# Minibinder substitutions at the sheet of a holo-[acyl-carrier-protein] synthase

Target, holo-[acyl-carrier-protein] synthase from a Gemmatimonadales bacterium (possibly a single domain): MGVGIDLIDLSRAEQLLERKGSRALRRLLTESERRSIQHRRPLVQHFASRLAAKEAVYKALQGLPDTRGIGWRDIEVERGPTGRPSVRLHGTAARVMAAYPDLSIHLALSHSATTAGAVAVLEVGTPGSRPISGSTS

Starting minibinder, 89 residues: MVEADAEEEKEGDDDDGRRRFKYLFIFIFSRFRSPKSARRLFNNLKKALKKEAKKKKKKDYLFFFSFLYEAFGSEVKKLKKKKKKHHHH

The predicted pose of the binder on its target:
Amino acid sequence: MGVGIDLIDLSRAEQLLERKGSRALRRLLTESERRSIQHRRPLVQHFASRLAAKEAVYKALQGLPDTRGIGWRDIEVERGPTGRPSVRLHGTAARVMAAYPDLSIHLALSHSATTAGAVAVLEVGTPGSRPISGSTS
Amino acid sequence: MVEADAEEEKEGDDDDGRRRFKYLFIFIFSRFRSPKSARRLFNNLKKALKKEAKKKKKKDYLFFFSFLYEAFGSEVKKLKKKKKKHHHH
């Protein structure tokens, strides 16, 4: 079972934005992600949350083979139909997951005044899996 | 609604809003349907938290560890109750 956790200090994310500005956003976020956060305030919290989510997902994937070359924009954070965060994969990350059609990624993210955090869990959803009560035989 | 993100009560949190991270673990555990799979998740998350704690101050680790433990205990309790009730079919 693959899991990943990442915490990012908002002060460090702010320093990155001050030094690199729009270049950091373009290199680290997809166009869709940039559009989704460009009017959010404070910007740094939403930016840092996406970075933490991408790192957490990347770490969760490391239990699978052939994960070299997964980049920041290969892991896109979206809002699902219910407003919950979800993940869309591109490039190498999408190819890695396509080999395991029964795998799914669960993502949760949050932040405080000083920290953005994310947890990602890679779960095997075996079709027809049964309750294991009575599996002592 | 999603734009709000519920990050407006910075002062009342006292603990820098750290209680919001409790819901992070509660949500993740709610995806699992058996005590066995929840225990496996708990062990893997605990290992991952220890790894991140080496890069961060131990104070942050203690908060996340306690929230993880609380979420796991609550979820396992719910799953045990639910299983016993359903065996009545």

The site consists mainly of target strands, spanning V3 to D9, H106 to H111 and T115 to E123. Binder helix 1 lies across the latter two stretches, and the loop preceding it meets target A113. Binder helix 2 follows target V3, I5 and L7, and helix 3 also reaches target L7.

Every structure and binding effect described here comes from a computational prediction, not a measurement. Each design is compared with the baseline, the best design up to that point. Substitutions always refer to the binder.

## Helix 1 and the target sheet

The first design combines G17S, F27E and N44Y, and predicted binding is essentially unchanged. Binder S17 makes a hydrogen bond to target S112, which glycine only grazed. Binder E27 replaces ring packing on target R84 with a salt bridge, while Y44 extends from target V3 to M1. The pose shifts, and the new contacts bring no net gain, so the starting sequence remains the baseline.

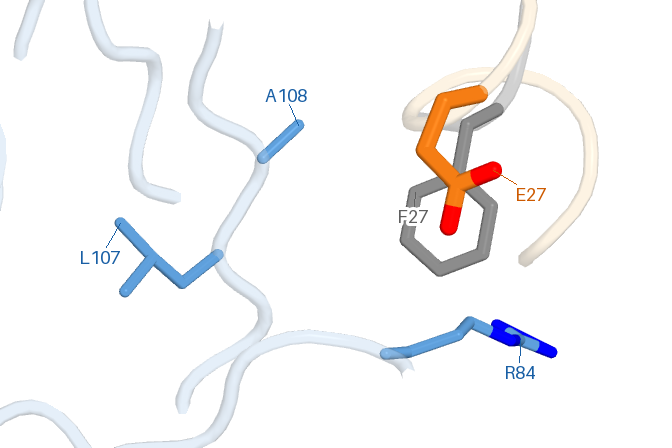
F27E beside target R84, L107 and A108, with the old side chain in gray, the new one in orange and target residues in blue. Here and below, any dashes link polar atoms that lie close in one sampled model; the description keeps to bonds found in a majority of the models.

With L24V, R31K and R33K, predicted affinity is higher. Valine keeps the leucine's contacts with target A108, L109 and V119 but gives up S110 and A118. Binder K31 still rests on target H106, although near the like charge of R84, and position 33 has no steady contact either way. As the pose adjusts, binder F21 gains target G117 and loses T115. The shorter valine may let the helix settle better on the sheet, but its effect is not isolated. All three substitutions enter the baseline.

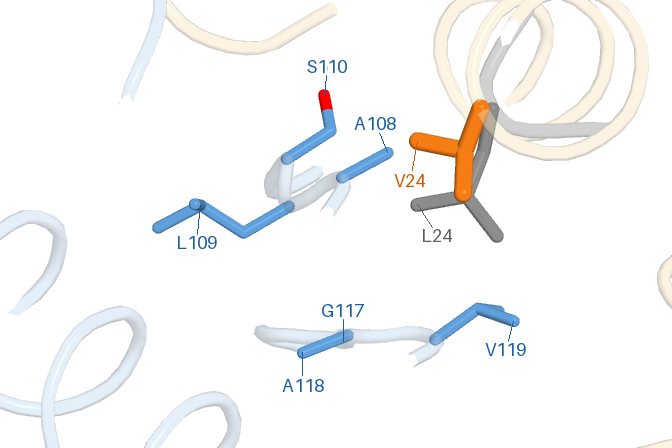
L24V among target A108, L109, S110, A118 and V119.

## Helix 2 and the strand around target I5

The pair L45V and L49Y comes out far behind in the prediction, with no reliable placement of the binder. Both leucines pack on target I5 in the baseline. Shortening one while giving the other a bulky ring plausibly spoils the fit around that branched, nonpolar side chain.

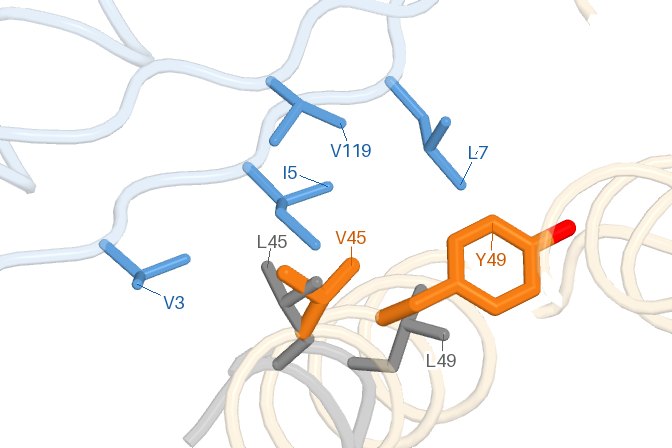
L45V and L49Y with target V3, I5, L7 and V119.

Predicted binding is weaker for A48M with K51W. Methionine touches target I5 just as alanine did, and tryptophan, like the lysine before it, finds no steady partner. The added bulk thus reaches no new target residue. Binder D60 gains a hydrogen bond to target T115, and the contacts do not explain the decline.

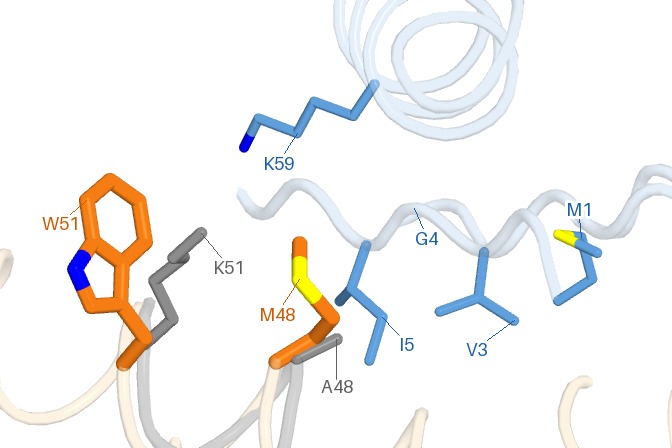
A48M and K51W near target V3, G4, I5 and K59.

## The target 110–117 region and the adjoining sheet

A design carrying M1S, D16E and G17T is disfavored by the calculation. Binder D16 packed on target A113 and shared a backbone hydrogen bond with it, whereas E16 holds no steady contact. Binder T17 does pack on target S112, and S1 loses only a glancing contact with target L109. In the shifted pose, binder F27 also leaves target A108. Loss of the loop attachment is a likely cost, even though glutamate preserves the charge.

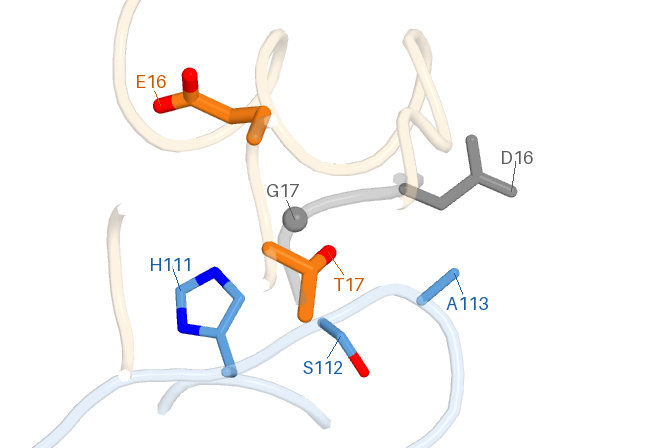
G17T and D16E beside target H111, S112 and A113.

Combining E3Q, F21W and I28L makes predicted affinity much lower. Tryptophan reaches target L7 and A118 but abandons H111, S112 and A116. Binder L28 keeps target V119 and V121 while losing H106, L107 and A108, and Q3 has no steady partner. The pose moves, separating binder V24 from target L109 and binder F25 from target V119. Both helix substitutions remain hydrophobic, which suggests that shape matters on this surface.

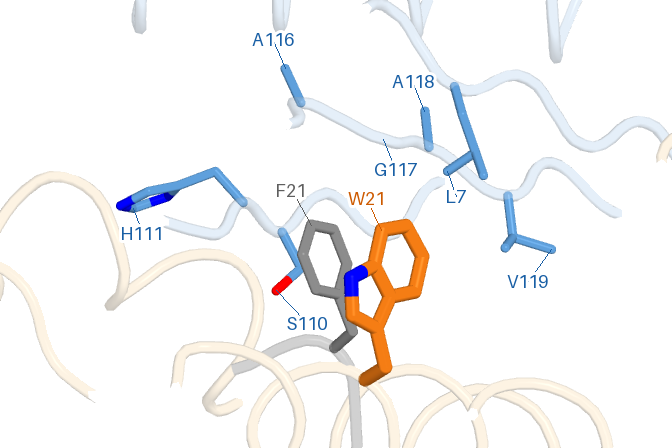
F21W with target L7, S110, H111, G117 and A118.

For R20H with F21I, predicted binding is sharply reduced and the complex has no trustworthy pose. In the baseline, binder R20 hydrogen-bonds to the backbone and side chain of target H111, while F21 lies over target S110 to S112, A116 and G117. Histidine may lack the arginine's reach, and isoleucine offers no flat ring to cover these mostly small residues.

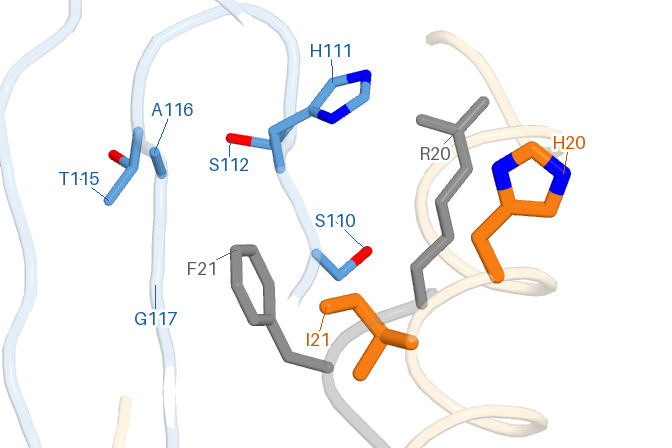
F21I and R20H laid onto the earlier design's pose, near target S110, H111, S112 and G117.

The substitutions A4V, R18K and L45P are strongly disfavored by the calculation, which cannot place the binder with confidence. Binder A4 had no steady contact and R18 only brushed target S112, but L45 packed on target I5. Proline is the likeliest cause, since it removes the leucine side chain and disrupts backbone hydrogen bonding within helix 2.

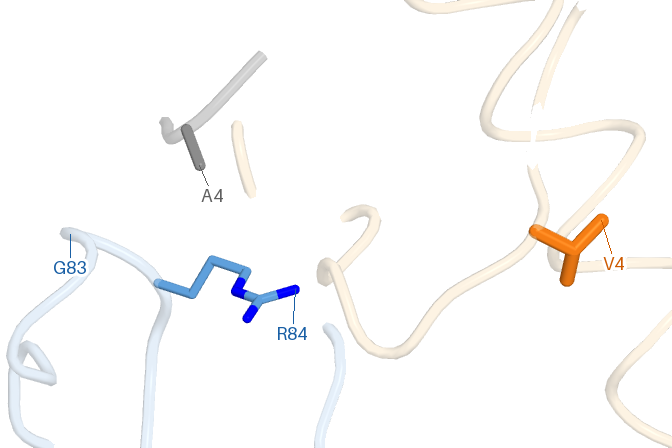
A4V laid onto the earlier design's pose, near target G83 and R84.

V24F, K31R and L62F together come out behind in the prediction. The ring at position 24 leaves target L109 and takes up H106, L107 and V121, territory that binder I28 covers in the baseline. Binder R31 trades target H106 for a salt bridge with E123, while position 62 stays out of steady contact. Binder F27 and I28 both lose target A108, and binder F21 loses target H111. The larger residue at 24 may push the helix out of register, at a cost the salt bridge does not repay.

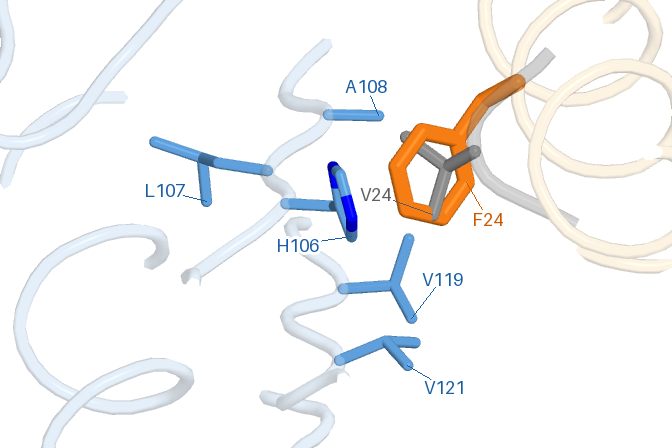
V24F with target H106, L107, A108, V119 and V121, the old binder laid onto the new pose.

## Helix 1 from its center to its edges

Predicted binding is improved by F27Y with A53L. Tyrosine stays against target R84 but no longer packs on A108, and L53 lightly touches target L7, where alanine had no steady contact. A ring with a hydroxyl may suit the arginine's polar surroundings, and leucine adds a little nonpolar surface. The pose shifts, however, and these small contact changes do not clearly account for the gain. Both substitutions are carried into the baseline.

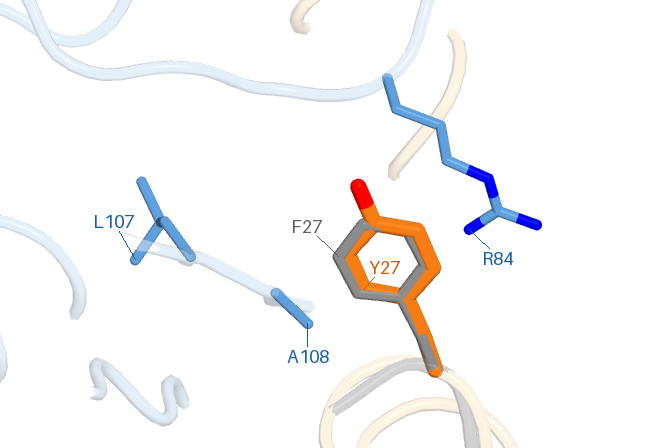
F27Y beside target R84, L107 and A108.

With E3D and the reversion V24L, predicted binding is much weaker. Neither acid at position 3 has a steady partner. Leucine keeps the valine's contacts and adds target A118, yet binder D16 loses its backbone hydrogen bond to target A113. The longer side chain may alter the seating of the helix enough to release the loop.

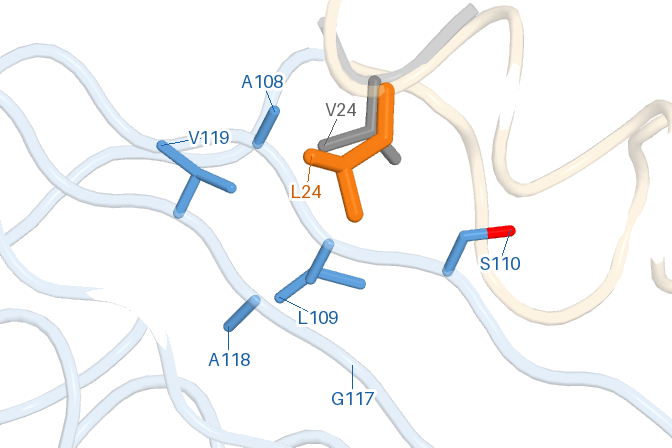
V24L with target A108, L109, A118 and V119.

D16G, I28G and F32L leave the design far behind in the prediction, without a dependable pose. Glycine at 28 removes a side chain spanning target H106 to A108, V119 and V121, and it also tends to destabilize a helix. The other substitutions alter the loop contact with target A113 and the ring covering target M1, V121 and E123. Any of the three could contribute.

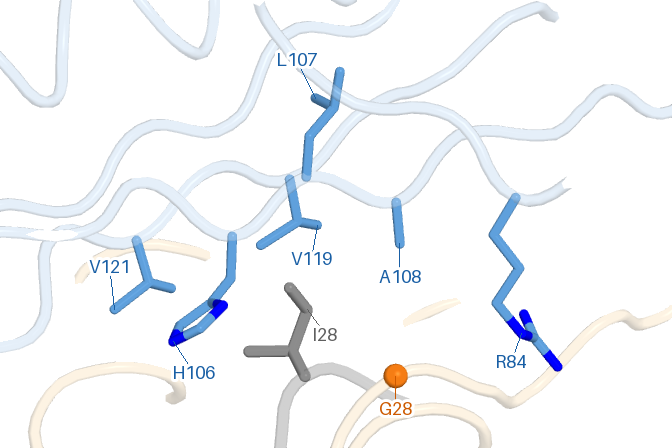
I28G laid onto the earlier design's pose, over target H106, L107, A108, V119 and V121.

Predicted affinity is far lower for E3Y with F21L. Position 3 remains without a steady contact, and L21 retains none of the phenylalanine's packing on target S110, H111 and T115 to G117. In the displaced pose, binder D16, V24 and Y27 lose their respective links to target A113, L109 and R84. Along with the tryptophan and isoleucine designs, this suggests a specific fit for phenylalanine, although none changes position 21 alone.

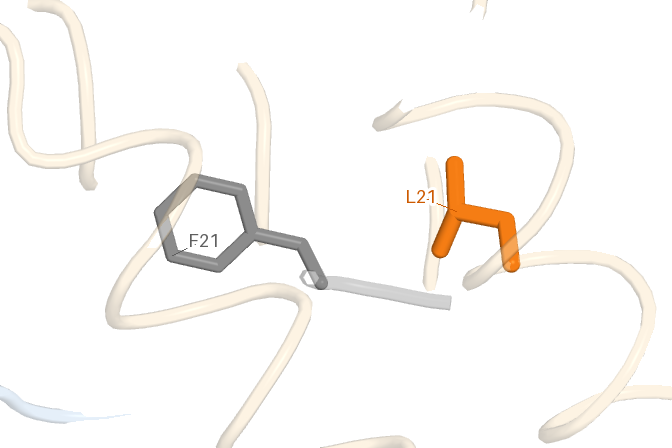
F21L with the old binder laid onto the new pose and no target residue close enough to be drawn.

## Nonpolar contacts across the three helices

The calculation heavily disfavors L49K with F64K and finds no convincing arrangement of the complex. Binder L49 and F64 pack on target I5 and L7, respectively. Lysines here would put charges against nonpolar side chains, probably replacing useful packing with the cost of stripping away water.

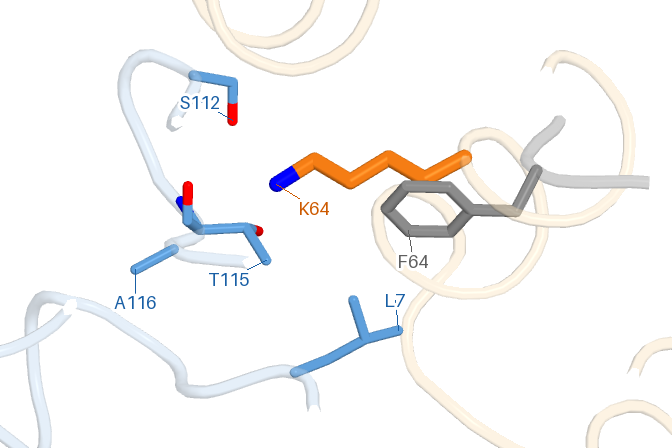
F64K laid onto the earlier design's pose, near target L7, S112, T115 and A116.

For D5A with I28R, predicted binding is greatly reduced, and the binder's position is again uncertain. Binder D5 had no steady contact, which points to position 28 as the likelier cause. Arginine is long and charged, an apparently poor match for the largely nonpolar patch around target A108, V119 and V121 that isoleucine occupies.

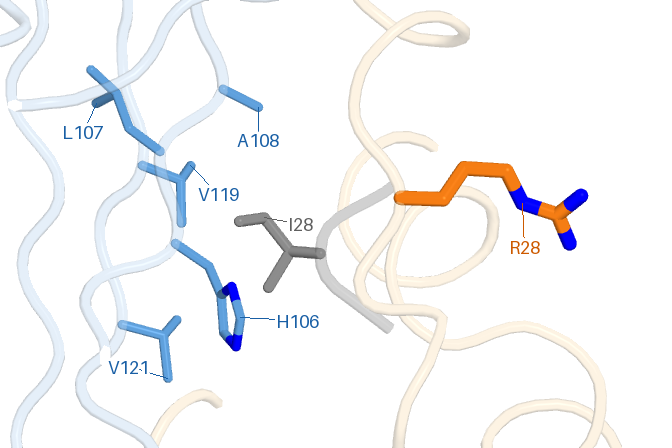
I28R laid onto the earlier design's pose, over target H106, A108, V119 and V121.

M1E paired with V24L comes out far behind in the prediction. Position 1 has no steady contact before or after. Leucine adds target S110 this time, but the pose shifts and binder D16 again loses its backbone bond to target A113. Two such results with different accompanying substitutions implicate L24. The starting design has both the leucine and that bond, so the effect probably depends on the surrounding sequence.

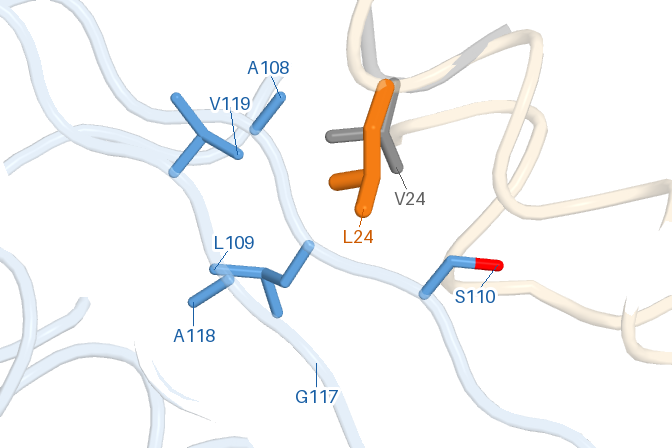
V24L with target A108, L109, S110 and V119.

With R20Q, F32L and L45I, predicted binding is much weaker. Binder Q20 only skims target S110 and H111, lacking the arginine's hydrogen bond to the H111 backbone. Binder L32 loses target M1 and V121 and scarcely reaches E123, while I45 keeps target V3 but leaves I5. The pose shifts, and the decline may reflect loosening at all three places.

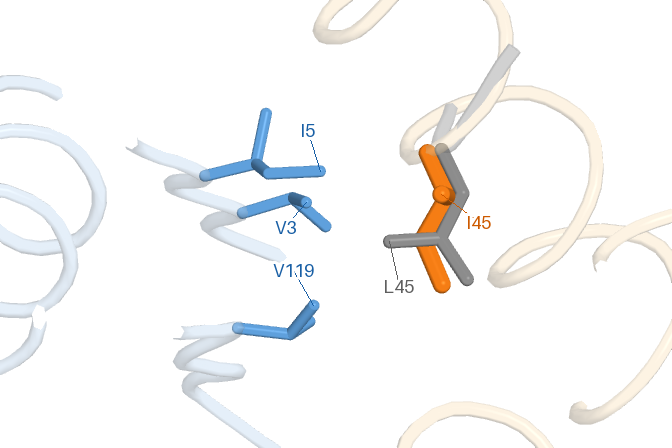
L45I with target V3, I5 and V119.

## The resulting interface

The best design carries L24V, F27Y, R31K, R33K and A53L. Its predicted binding is much stronger than that of the starting sequence, and its interface is modelled with confidence.

Its sequence is: MVEADAEEEKEGDDDDGRRRFKYVFIYIFSKFKSPKSARRLFNNLKKALKKELKKKKKKDYLFFFSFLYEAFGSEVKKLKKKKKKHHHH

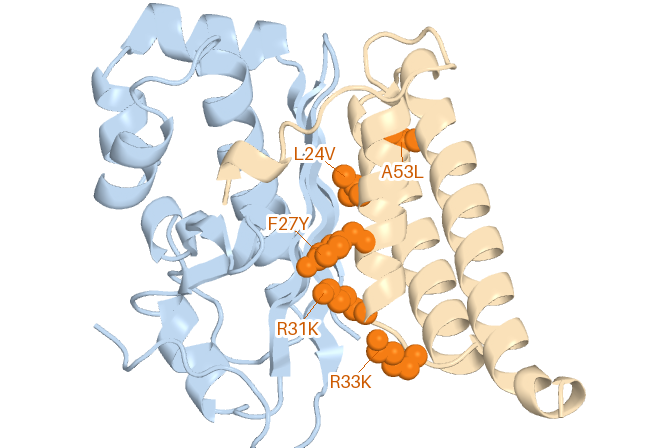
The whole final complex, with the target in pale blue, the binder in pale orange and side chains that differ from the start as orange spheres.

The predictions favor closely fitted nonpolar side chains along the target sheet, though every design changes several positions, so individual preferences are inferred. On binder helix 1, they favor phenylalanine at 21 over target S110, H111 and G117, compact valine at 24 against target A108, L109 and V119, and isoleucine at 28 between target H106 and V121. Binder F32 extends this cover to target M1. Leucines at binder 45 and 49, with alanine at 48, enclose target I5, and binder F64 meets target L7.

At the margins, the predictions favor keeping binder D16 against target A113 and binder R20 bonded to the target H111 backbone. Tyrosine at 27 beside target R84 is favored together with leucine at 53. The best model also has salt bridges from binder E52 to target K59 and from binder K58 to target D9, neither tested by substitution.

The calculations argue against charges at binder 28, 49 and 64, glycine or proline at helical contact positions, and larger residues at 24. Even conservative hydrophobic exchanges at 21, 28, 32 and 45 appear only in disfavored designs, and an added salt bridge or hydrogen bond does not guarantee stronger predicted binding.